# Designing an antibody Fv against chorismate mutase

The starting design is an antibody Fv whose VH and VL loops lie along a helical surface of chorismate mutase from a Gemmatimonadaceae bacterium. The structures are predictions, and every change in binding is computed from them rather than measured.

Target (possibly one domain of the protein): MQTTSNQTDRTPDRTPDRDREQQRASDRVDTLRASIDRIDEMLISLVGERQRLARAVGVAKRTACLPPVDSARESDVIQRIAGLASDHGVSDHEARLLADQLIRLARTTQGLPMVSRGGAAA

Starting design: VH: EVQLVQSGAEVKEPGSSVKVSCKASGGDSDIDAVSWVRQAPGQGLEWMGVIDFVEDIINYAQKFQGRVTITADESTTTVYMELSSLRSDDTALYYCARILRKRVSRRRIFDLLDPWGQGTLVTVSS VL: AIRMTQSPSSLSASVGDRVTITCRASQSVFKYLNWYQQKPGKAPKVLIYGASNLQSGVPSRFSGSGSGTDFTLTISRLQPEDFATYYCQQELQYPFSFGGGTKVEIK

Here is the predicted structure of the unmutated complex.
Amino acid sequence: MQTTSNQTDRTPDRTPDRDREQQRASDRVDTLRASIDRIDEMLISLVGERQRLARAVGVAKRTACLPPVDSARESDVIQRIAGLASDHGVSDHEARLLADQLIRLARTTQGLPMVSRGGAAA
Amino acid sequence: EVQLVQSGAEVKEPGSSVKVSCKASGGDSDIDAVSWVRQAPGQGLEWMGVIDFVEDIINYAQKFQGRVTITADESTTTVYMELSSLRSDDTALYYCARILRKRVSRRRIFDLLDPWGQGTLVTVSS
Amino acid sequence: AIRMTQSPSSLSASVGDRVTITCRASQSVFKYLNWYQQKPGKAPKVLIYGASNLQSGVPSRFSGSGSGTDFTLTISRLQPEDFATYYCQQELQYPFSFGGGTKVEIK
Repeated sequence: MQTTSNQTDRTPDRTPDRDREQQRASDRVDTLRASIDRIDEMLISLVGERQRLARAVGVAKRTACLPPVDSARESDVIQRIAGLASDHGVSDHEARLLADQLIRLARTTQGLPMVSRGGAAA
Repeated sequence: EVQLVQSGAEVKEPGSSVKVSCKASGGDSDIDAVSWVRQAPGQGLEWMGVIDFVEDIINYAQKFQGRVTITADESTTTVYMELSSLRSDDTALYYCARILRKRVSRRRIFDLLDPWGQGTLVTVSS
Repeated sequence: AIRMTQSPSSLSASVGDRVTITCRASQSVFKYLNWYQQKPGKAPKVLIYGASNLQSGVPSRFSGSGSGTDFTLTISRLQPEDFATYYCQQELQYPFSFGGGTKVEIK
């Protein structure tokens, strides 16, 4: 609160130079968030493509009379994604969290389980 | 308003290098990013690369990877593009252009090239 | 890299004509597509950004549409000053890329 005289110029945050610096920092945040938003659009597009392929795999498994859940494959997916993480600046923990979610999404879009939501661990 | 002024035309021998400068002046000139674009005589626009001070990256089109180097001197608000191992098909008008970030909504910012420099003609003799 | 294909490469038109130029991306660029105009001896100037947003100072006879991979620039009533070369450019990600250009000539 500026309760006193107009020597408000004494606060660093109220000088013209400080105000411009704060605005530039806010503009950088906005720019970086816009870049993240572009990344998110690409990520969602890739997830959609992945879901389409997961559905196609599900159909093929039914035709081949294969089990709808393949725990060995799910483990391979996790290991593959975690293995890619180090080359892309993603921690092993972060990669495994993402892989778990991708597996859950793949099961959902394949209708596993169809009438009740039973998660299978990866 | 921001203006980009480029260095003058150059005539170069094959195998040499050229370094074109692009100085920003005017306006309240925090420049977020600068792209380089070339245009051979009678041909279209060809994007070469960018220096982006916000994302802290430099990126080159694959065609120029290994031959192009983009640098900046922030103290003089000048960006440079150096193209090495010149060939006759590098004869072109070379532009710098600022990436302007235009907000159209709270979550939507678009990147566009504005303004452009005047262009620098580089002629590689045969 | 995202490849941009423009068509036609050239066209002839009369003043007053409606002109349509198309641009196709090799993968979705969502709405991250710009249109530029270039007149001989001049640097390009932006007309449309983000597929459909008209840059300040650009006449309203210019419009852009599309999303994903297919985009269109339309000039509703061609004027003498519109004879130029037009380029699309994706702005989704580096490296940016331009289409091959469309030269609009007076008939």

Residues are numbered sequentially along each chain, not by an antibody scheme. VH covers the target from Arg24 to Arg38, and VL continues from Arg38 to Ser45. The chains meet at target Arg38, which forms salt bridges with VH Asp111 and VL Glu91. Each step mutates the current lead, the best design so far, and is compared with it.

## The VL side of the interface

Q: Would valine in place of VL Leu92 make a stronger or a weaker candidate for binding?

A: Weaker, the prediction suggests. Leu92, in CDR-L3, packs against target Met42, and the valine variant has no reliable pose. The shorter side chain may fail to reach that greasy partner. Leucine stays.

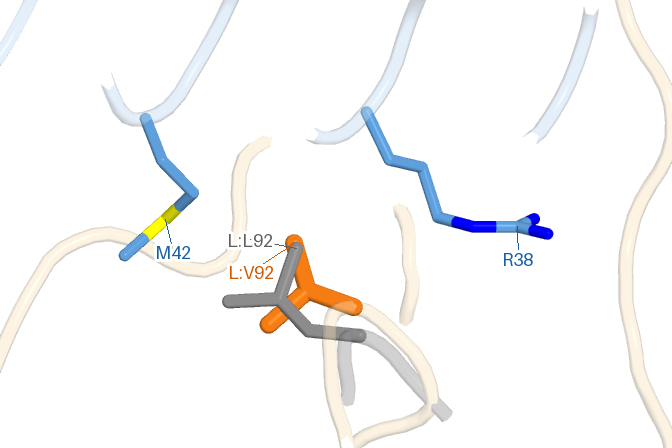
Valine in place of VL Leu92, with target Arg38 and Met42; close-ups show old side chains in gray, new ones in orange and target residues in blue. Here and below, any dashes link polar atoms that lie close in one sampled model; the description keeps to bonds found in a majority of the models.

Q: What does tryptophan in place of VL Tyr32 do to complex formation?

A: Complex formation is predicted to be disfavoured. Tyr32, in CDR-L1, rests against target Arg38 and hydrogen-bonds to Glu41. The variant cannot be placed with confidence, but tryptophan is bulkier and lacks the hydroxyl, and either difference could matter. Tyrosine stays.

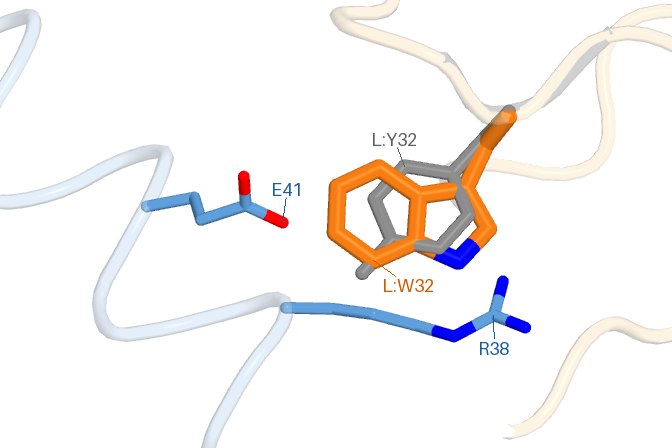
Tryptophan in place of VL Tyr32, laid onto the earlier pose, with target Arg38 and Glu41.

## CDR-H3 and its neighbouring loops

Q: Does lysine in place of VH Ile109 give a stronger binder?

A: No, it is predicted to bind about as well. Ile109, in CDR-H3, packs against target Asp30 and Ala34, and its backbone hydrogen-bonds to Arg38. Lysine keeps the Ala34 contact and the backbone bond, but leaves Asp30 and brings a like charge near Arg38. VH Arg103 also loses its salt bridge to target Asp30. The backbone bond may matter more here than the side chain. The lead is unchanged.

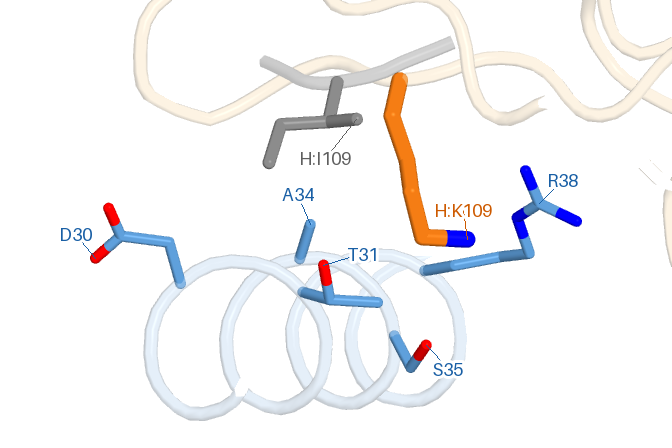
Lysine in place of VH Ile109, with target Asp30, Ala34 and Arg38 among the residues drawn.

Q: Estimate the effect on binding of tyrosine in place of VH Arg103, threonine in place of VH Ile109 and isoleucine in place of VL Phe30.

A: They are expected to impair it, and no trustworthy pose emerges. Tyrosine cannot reproduce Arg103's salt bridge to target Asp30, threonine offers less nonpolar surface, and isoleucine replaces a ring lying across target Glu41, Met42 and Ser45. Any of these could be responsible, and none is kept.

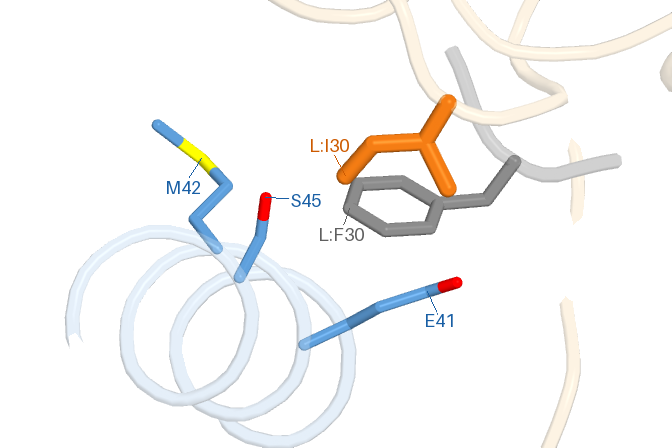
Isoleucine in place of VL Phe30, with target Glu41, Met42 and Ser45.

Q: Is the effect of tryptophan in place of VH Phe53 on affinity positive, negative or null?

A: Roughly null, by prediction. Either ring at this CDR-H2 position only grazes target Arg28. The pose shifts and VH Arg107 gains a salt bridge to target Asp37, without a net benefit. Phenylalanine stays.

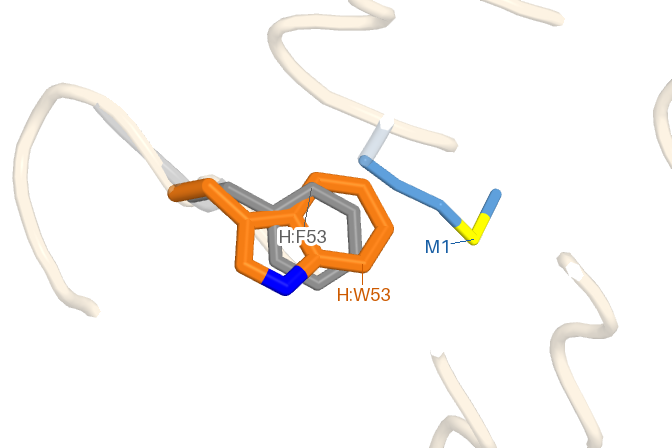
Tryptophan in place of VH Phe53, with the old binder laid onto the new pose and target Met1 drawn.

## Along CDR-H3

Q: With glycine in place of VH Arg106, isoleucine in place of VH Arg108 and phenylalanine in place of VH Asp111, does the Fv retain less affinity?

A: No, it is predicted to hold more. Position 106 has no lasting target contact before or after, and position 108 gives up a faint one with Glu41. Position 111 trades its salt bridge to target Arg38 for packing against Thr31 and Arg38. VL Leu92 now packs against Arg38 too, while VH Arg107 approaches the like-charged target Arg33.

Arginine's long side chain offers a good surface for a ring, so Phe111 is a plausible contributor, though the mutations cannot be credited separately. All three enter the lead.

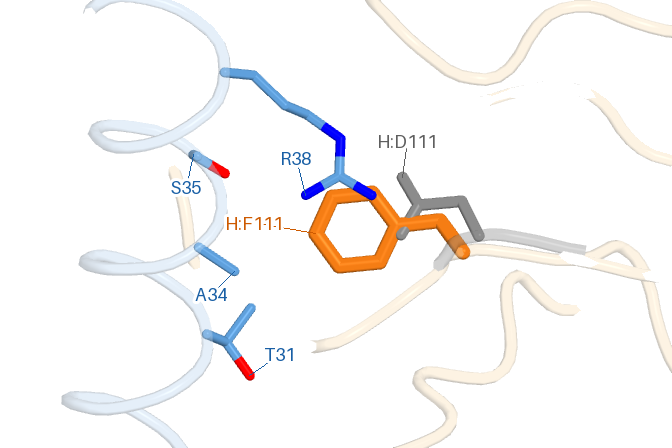
Phenylalanine in place of VH Asp111, with target Thr31, Ala34, Ser35 and Arg38.

Q: Would alanine in place of VH Lys102 make a stronger or a weaker candidate?

A: Stronger, according to the calculation. Neither residue touches the target consistently, so contacts do not explain the gain. An indirect effect on the shape of CDR-H3 is possible. Ala102 joins the lead.

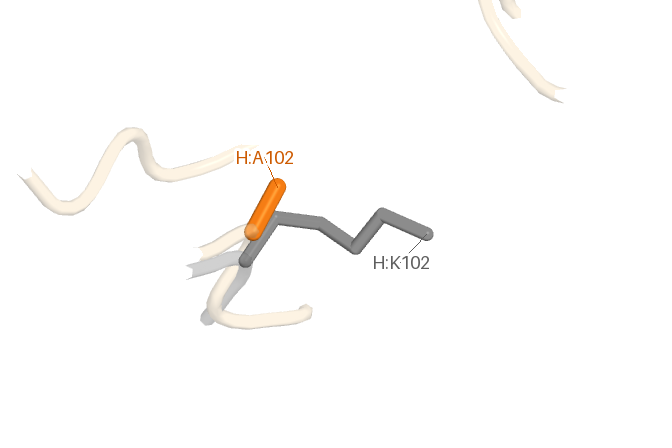
Alanine in place of VH Lys102, with no target residue close enough to draw.

## Polar and aromatic contacts across both chains

Q: Predict how glutamine in place of VH Glu55, tyrosine in place of VH Arg107 and phenylalanine in place of VL Glu91 affect complex formation.

A: It is predicted to be strongly disfavoured, with no dependable pose. In the lead, Glu55 hydrogen-bonds to target Ser35, Arg107 brushes Asp37, and Glu91 holds Arg38 by a salt bridge and a backbone hydrogen bond. With VH Asp111 already gone, removing Arg38's remaining acidic partner may be costly, but this step does not isolate that loss. All three are dropped.

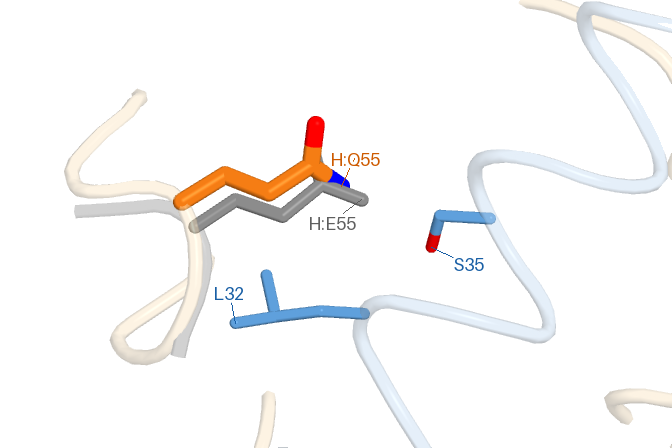
Glutamine in place of VH Glu55, with target Leu32 and Ser35.

Q: Do isoleucine in place of VH Asp30, glutamine in place of VH Arg101 and histidine in place of VL Phe30 give a stronger binder?

A: No, the modelled binder is weaker. VH Ile30, in CDR-H1, still packs against target Arg24 but loses the salt bridge. Arg101 packs against and hydrogen-bonds to target Asp27 and Thr31, and pairs with Asp27's charge, whereas glutamine only skims Thr31. Histidine keeps the Glu41 contact but loses Met42 and Ser45. VL Gln93 picks up Met42, apparently too little to compensate. The lead stands.

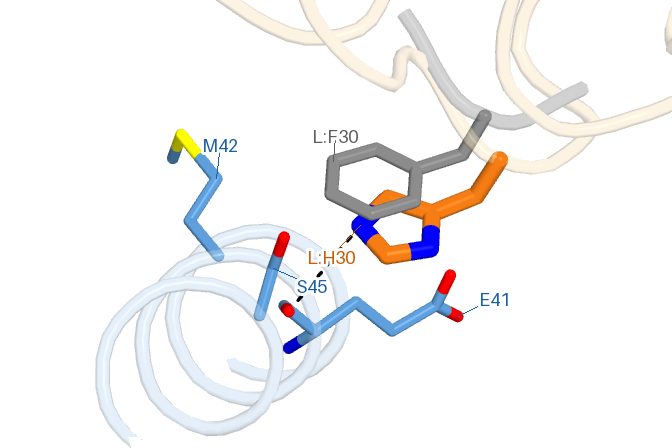
Histidine in place of VL Phe30, with target Glu41, Met42 and Ser45.

Q: Does leucine in place of VL Tyr32 improve, impair or maintain binding?

A: It is expected to impair binding severely. In the current lead, Tyr32 packs against target Arg38 and Glu41 and hydrogen-bonds to Glu41. Leucine has neither ring nor hydroxyl, and its pose is uncertain. Since tryptophan also lost ground, a nonpolar side chain alone seems insufficient. Tyrosine stays.

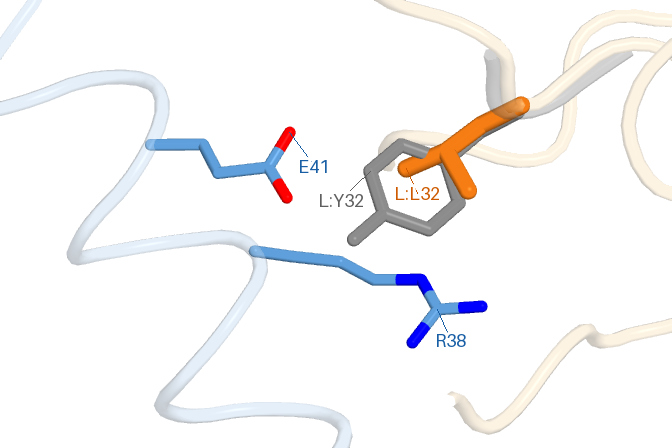
Leucine in place of VL Tyr32, laid onto the earlier pose, with target Arg38 and Glu41.

Q: Is the effect of serine in place of VH Glu55 positive, negative or null?

A: Negative for predicted affinity. The hydrogen bond from CDR-H2 to target Ser35 disappears, leaving a glancing contact with Leu32. Serine can hydrogen-bond, but is probably too short to do so here. Glutamate stays.

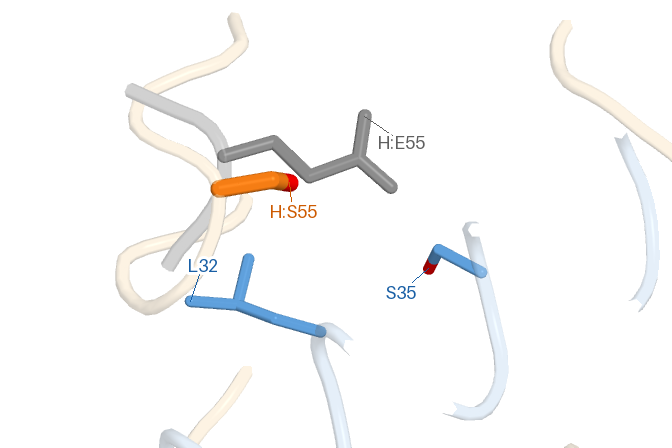
Serine in place of VH Glu55, with target Leu32 and Ser35.

Q: With asparagine in place of VH Phe111, glycine in place of VL Phe30 and histidine in place of VL Leu92, is less affinity retained?

A: Yes, the prediction is for less. Asn111 leaves target Thr31 and hardly meets Arg38, and Gly30 makes no stable contact. His92 keeps Met42 and hydrogen-bonds to Glu41, but no longer packs against Arg38. VL Gln93 reaches Met42, while VL Tyr32 loses its hold on Glu41. The new contacts seem a poor exchange for the lost packing, and the lead stands.

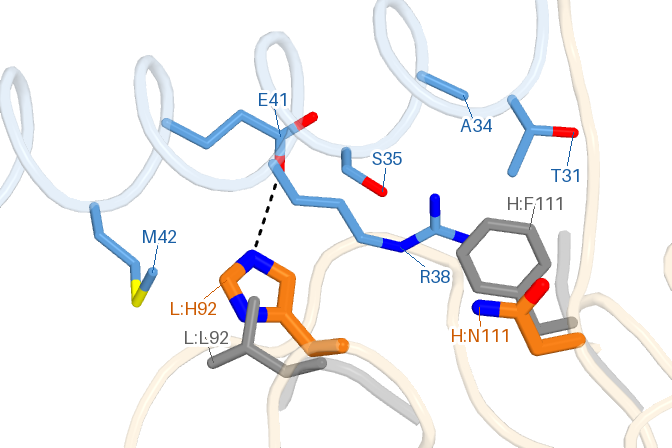
Histidine in place of VL Leu92 and asparagine in place of VH Phe111, with target Thr31, Arg38, Glu41 and Met42 among the residues drawn.

Q: Would valine in place of VL Tyr32 make a stronger or a weaker candidate?

A: Far weaker, by prediction, and without a convincing pose. Valine is small and cannot offer a side-chain hydrogen bond to target Glu41. All three replacements suggest that this site needs tyrosine's combination of shape and hydroxyl, so it stays.

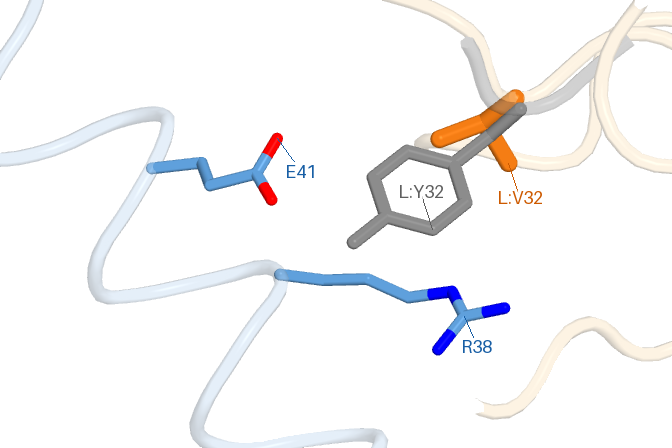
Valine in place of VL Tyr32, laid onto the earlier pose, with target Arg38 and Glu41.

## CDR-H3 beside target Asp27 and Asp30

Q: In the current lead, what does lysine in place of VH Ile109 do to complex formation?

A: Complex formation is predicted to be favoured. Lysine gives up the packing against target Asp30 and Ala34 but keeps the backbone bond to Arg38. VH Ile108 now packs against target Asp30, and VH Arg103 gains a salt bridge to Asp27. This mutation made little difference earlier, so its benefit probably depends on the remodelled loop around it. Lys109 is carried forward.

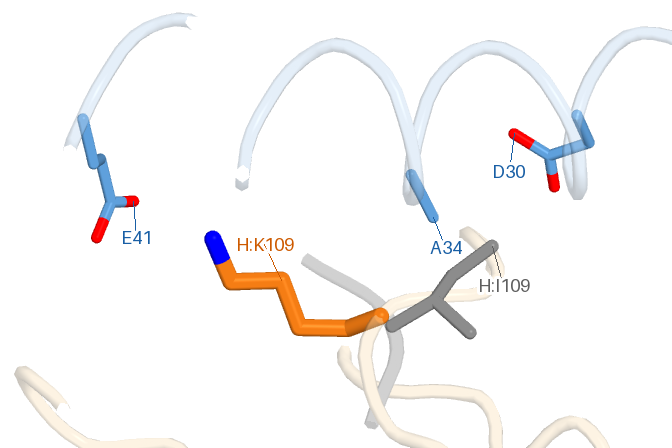
Lysine in place of VH Ile109, with target Asp30, Ala34 and Glu41.

Q: Do phenylalanine in place of VH Ile108, arginine in place of VH Lys109 and phenylalanine in place of VL Leu92 give a stronger binder?

A: No, a much weaker one is predicted. Ile108 packs against target Asp27, Asp30 and Thr31, with a backbone hydrogen bond to Asp30; Phe108 keeps none of this. VH Phe111 also loses Thr31. Arg109 preserves the backbone bond to Arg38, and Phe92 keeps leucine's packing while adding its own backbone bond to Arg38. The losses point toward position 108, though it is not tested alone. None is kept.

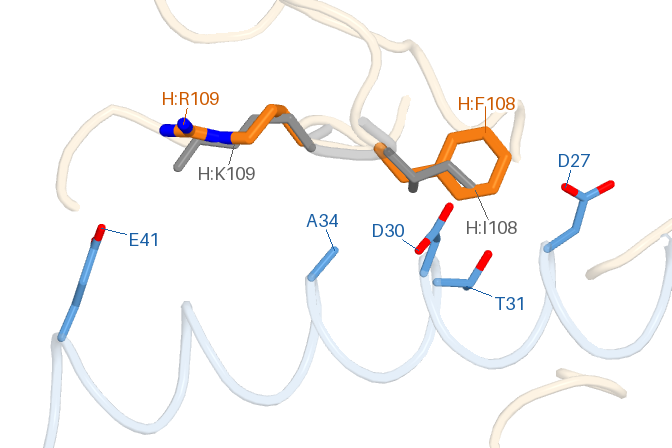
Arginine in place of VH Lys109 and phenylalanine in place of VH Ile108, with target Asp27, Asp30, Thr31, Ala34 and Glu41.

## What this target wants

The best design carries VH Ala102, Gly106, Ile108, Lys109 and Phe111, with VL unchanged. It is predicted to bind far better than the start, with moderate confidence in its interface.

Final design: VH: EVQLVQSGAEVKEPGSSVKVSCKASGGDSDIDAVSWVRQAPGQGLEWMGVIDFVEDIINYAQKFQGRVTITADESTTTVYMELSSLRSDDTALYYCARILRARVSGRIKFFLLDPWGQGTLVTVSS VL: AIRMTQSPSSLSASVGDRVTITCRASQSVFKYLNWYQQKPGKAPKVLIYGASNLQSGVPSRFSGSGSGTDFTLTISRLQPEDFATYYCQQELQYPFSFGGGTKVEIK

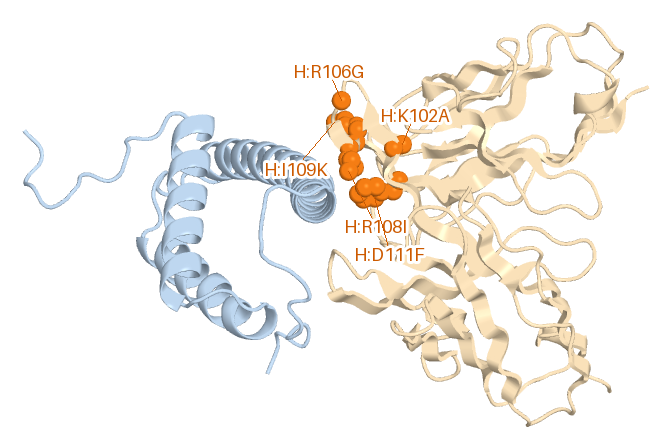
The final complex, with the target in pale blue, the binder in pale orange and side chains that differ from the start as orange spheres.

The predictions favour surrounding target Arg38 with mixed chemistry: an acid at VL 91, packing from VH Phe111, VL Tyr32 and VL Leu92, and the backbone of VH 109. Tyr32, which also bonds to target Glu41, is the best-supported requirement.

On the VH side, the favoured design pairs Asp30 with target Arg24, Arg103 with target Asp27 and Asp30, and the long acidic Glu55 with target Ser35. VH Val54, Arg101 and Ile108 pack around target Thr31, while VL Phe30 and Leu92 cover Met42. Within this loop sequence, alanine is preferred at VH 102 and lysine at VH 109.

The predictions argue against replacing VL Tyr32 or shortening VL Leu92 or VH Glu55. With less certainty, since the evidence comes from combined mutations, they also discourage removing the remaining salt bridges, replacing VL Phe30 or VH Phe111 with smaller residues, and putting a bulky ring at VH 108.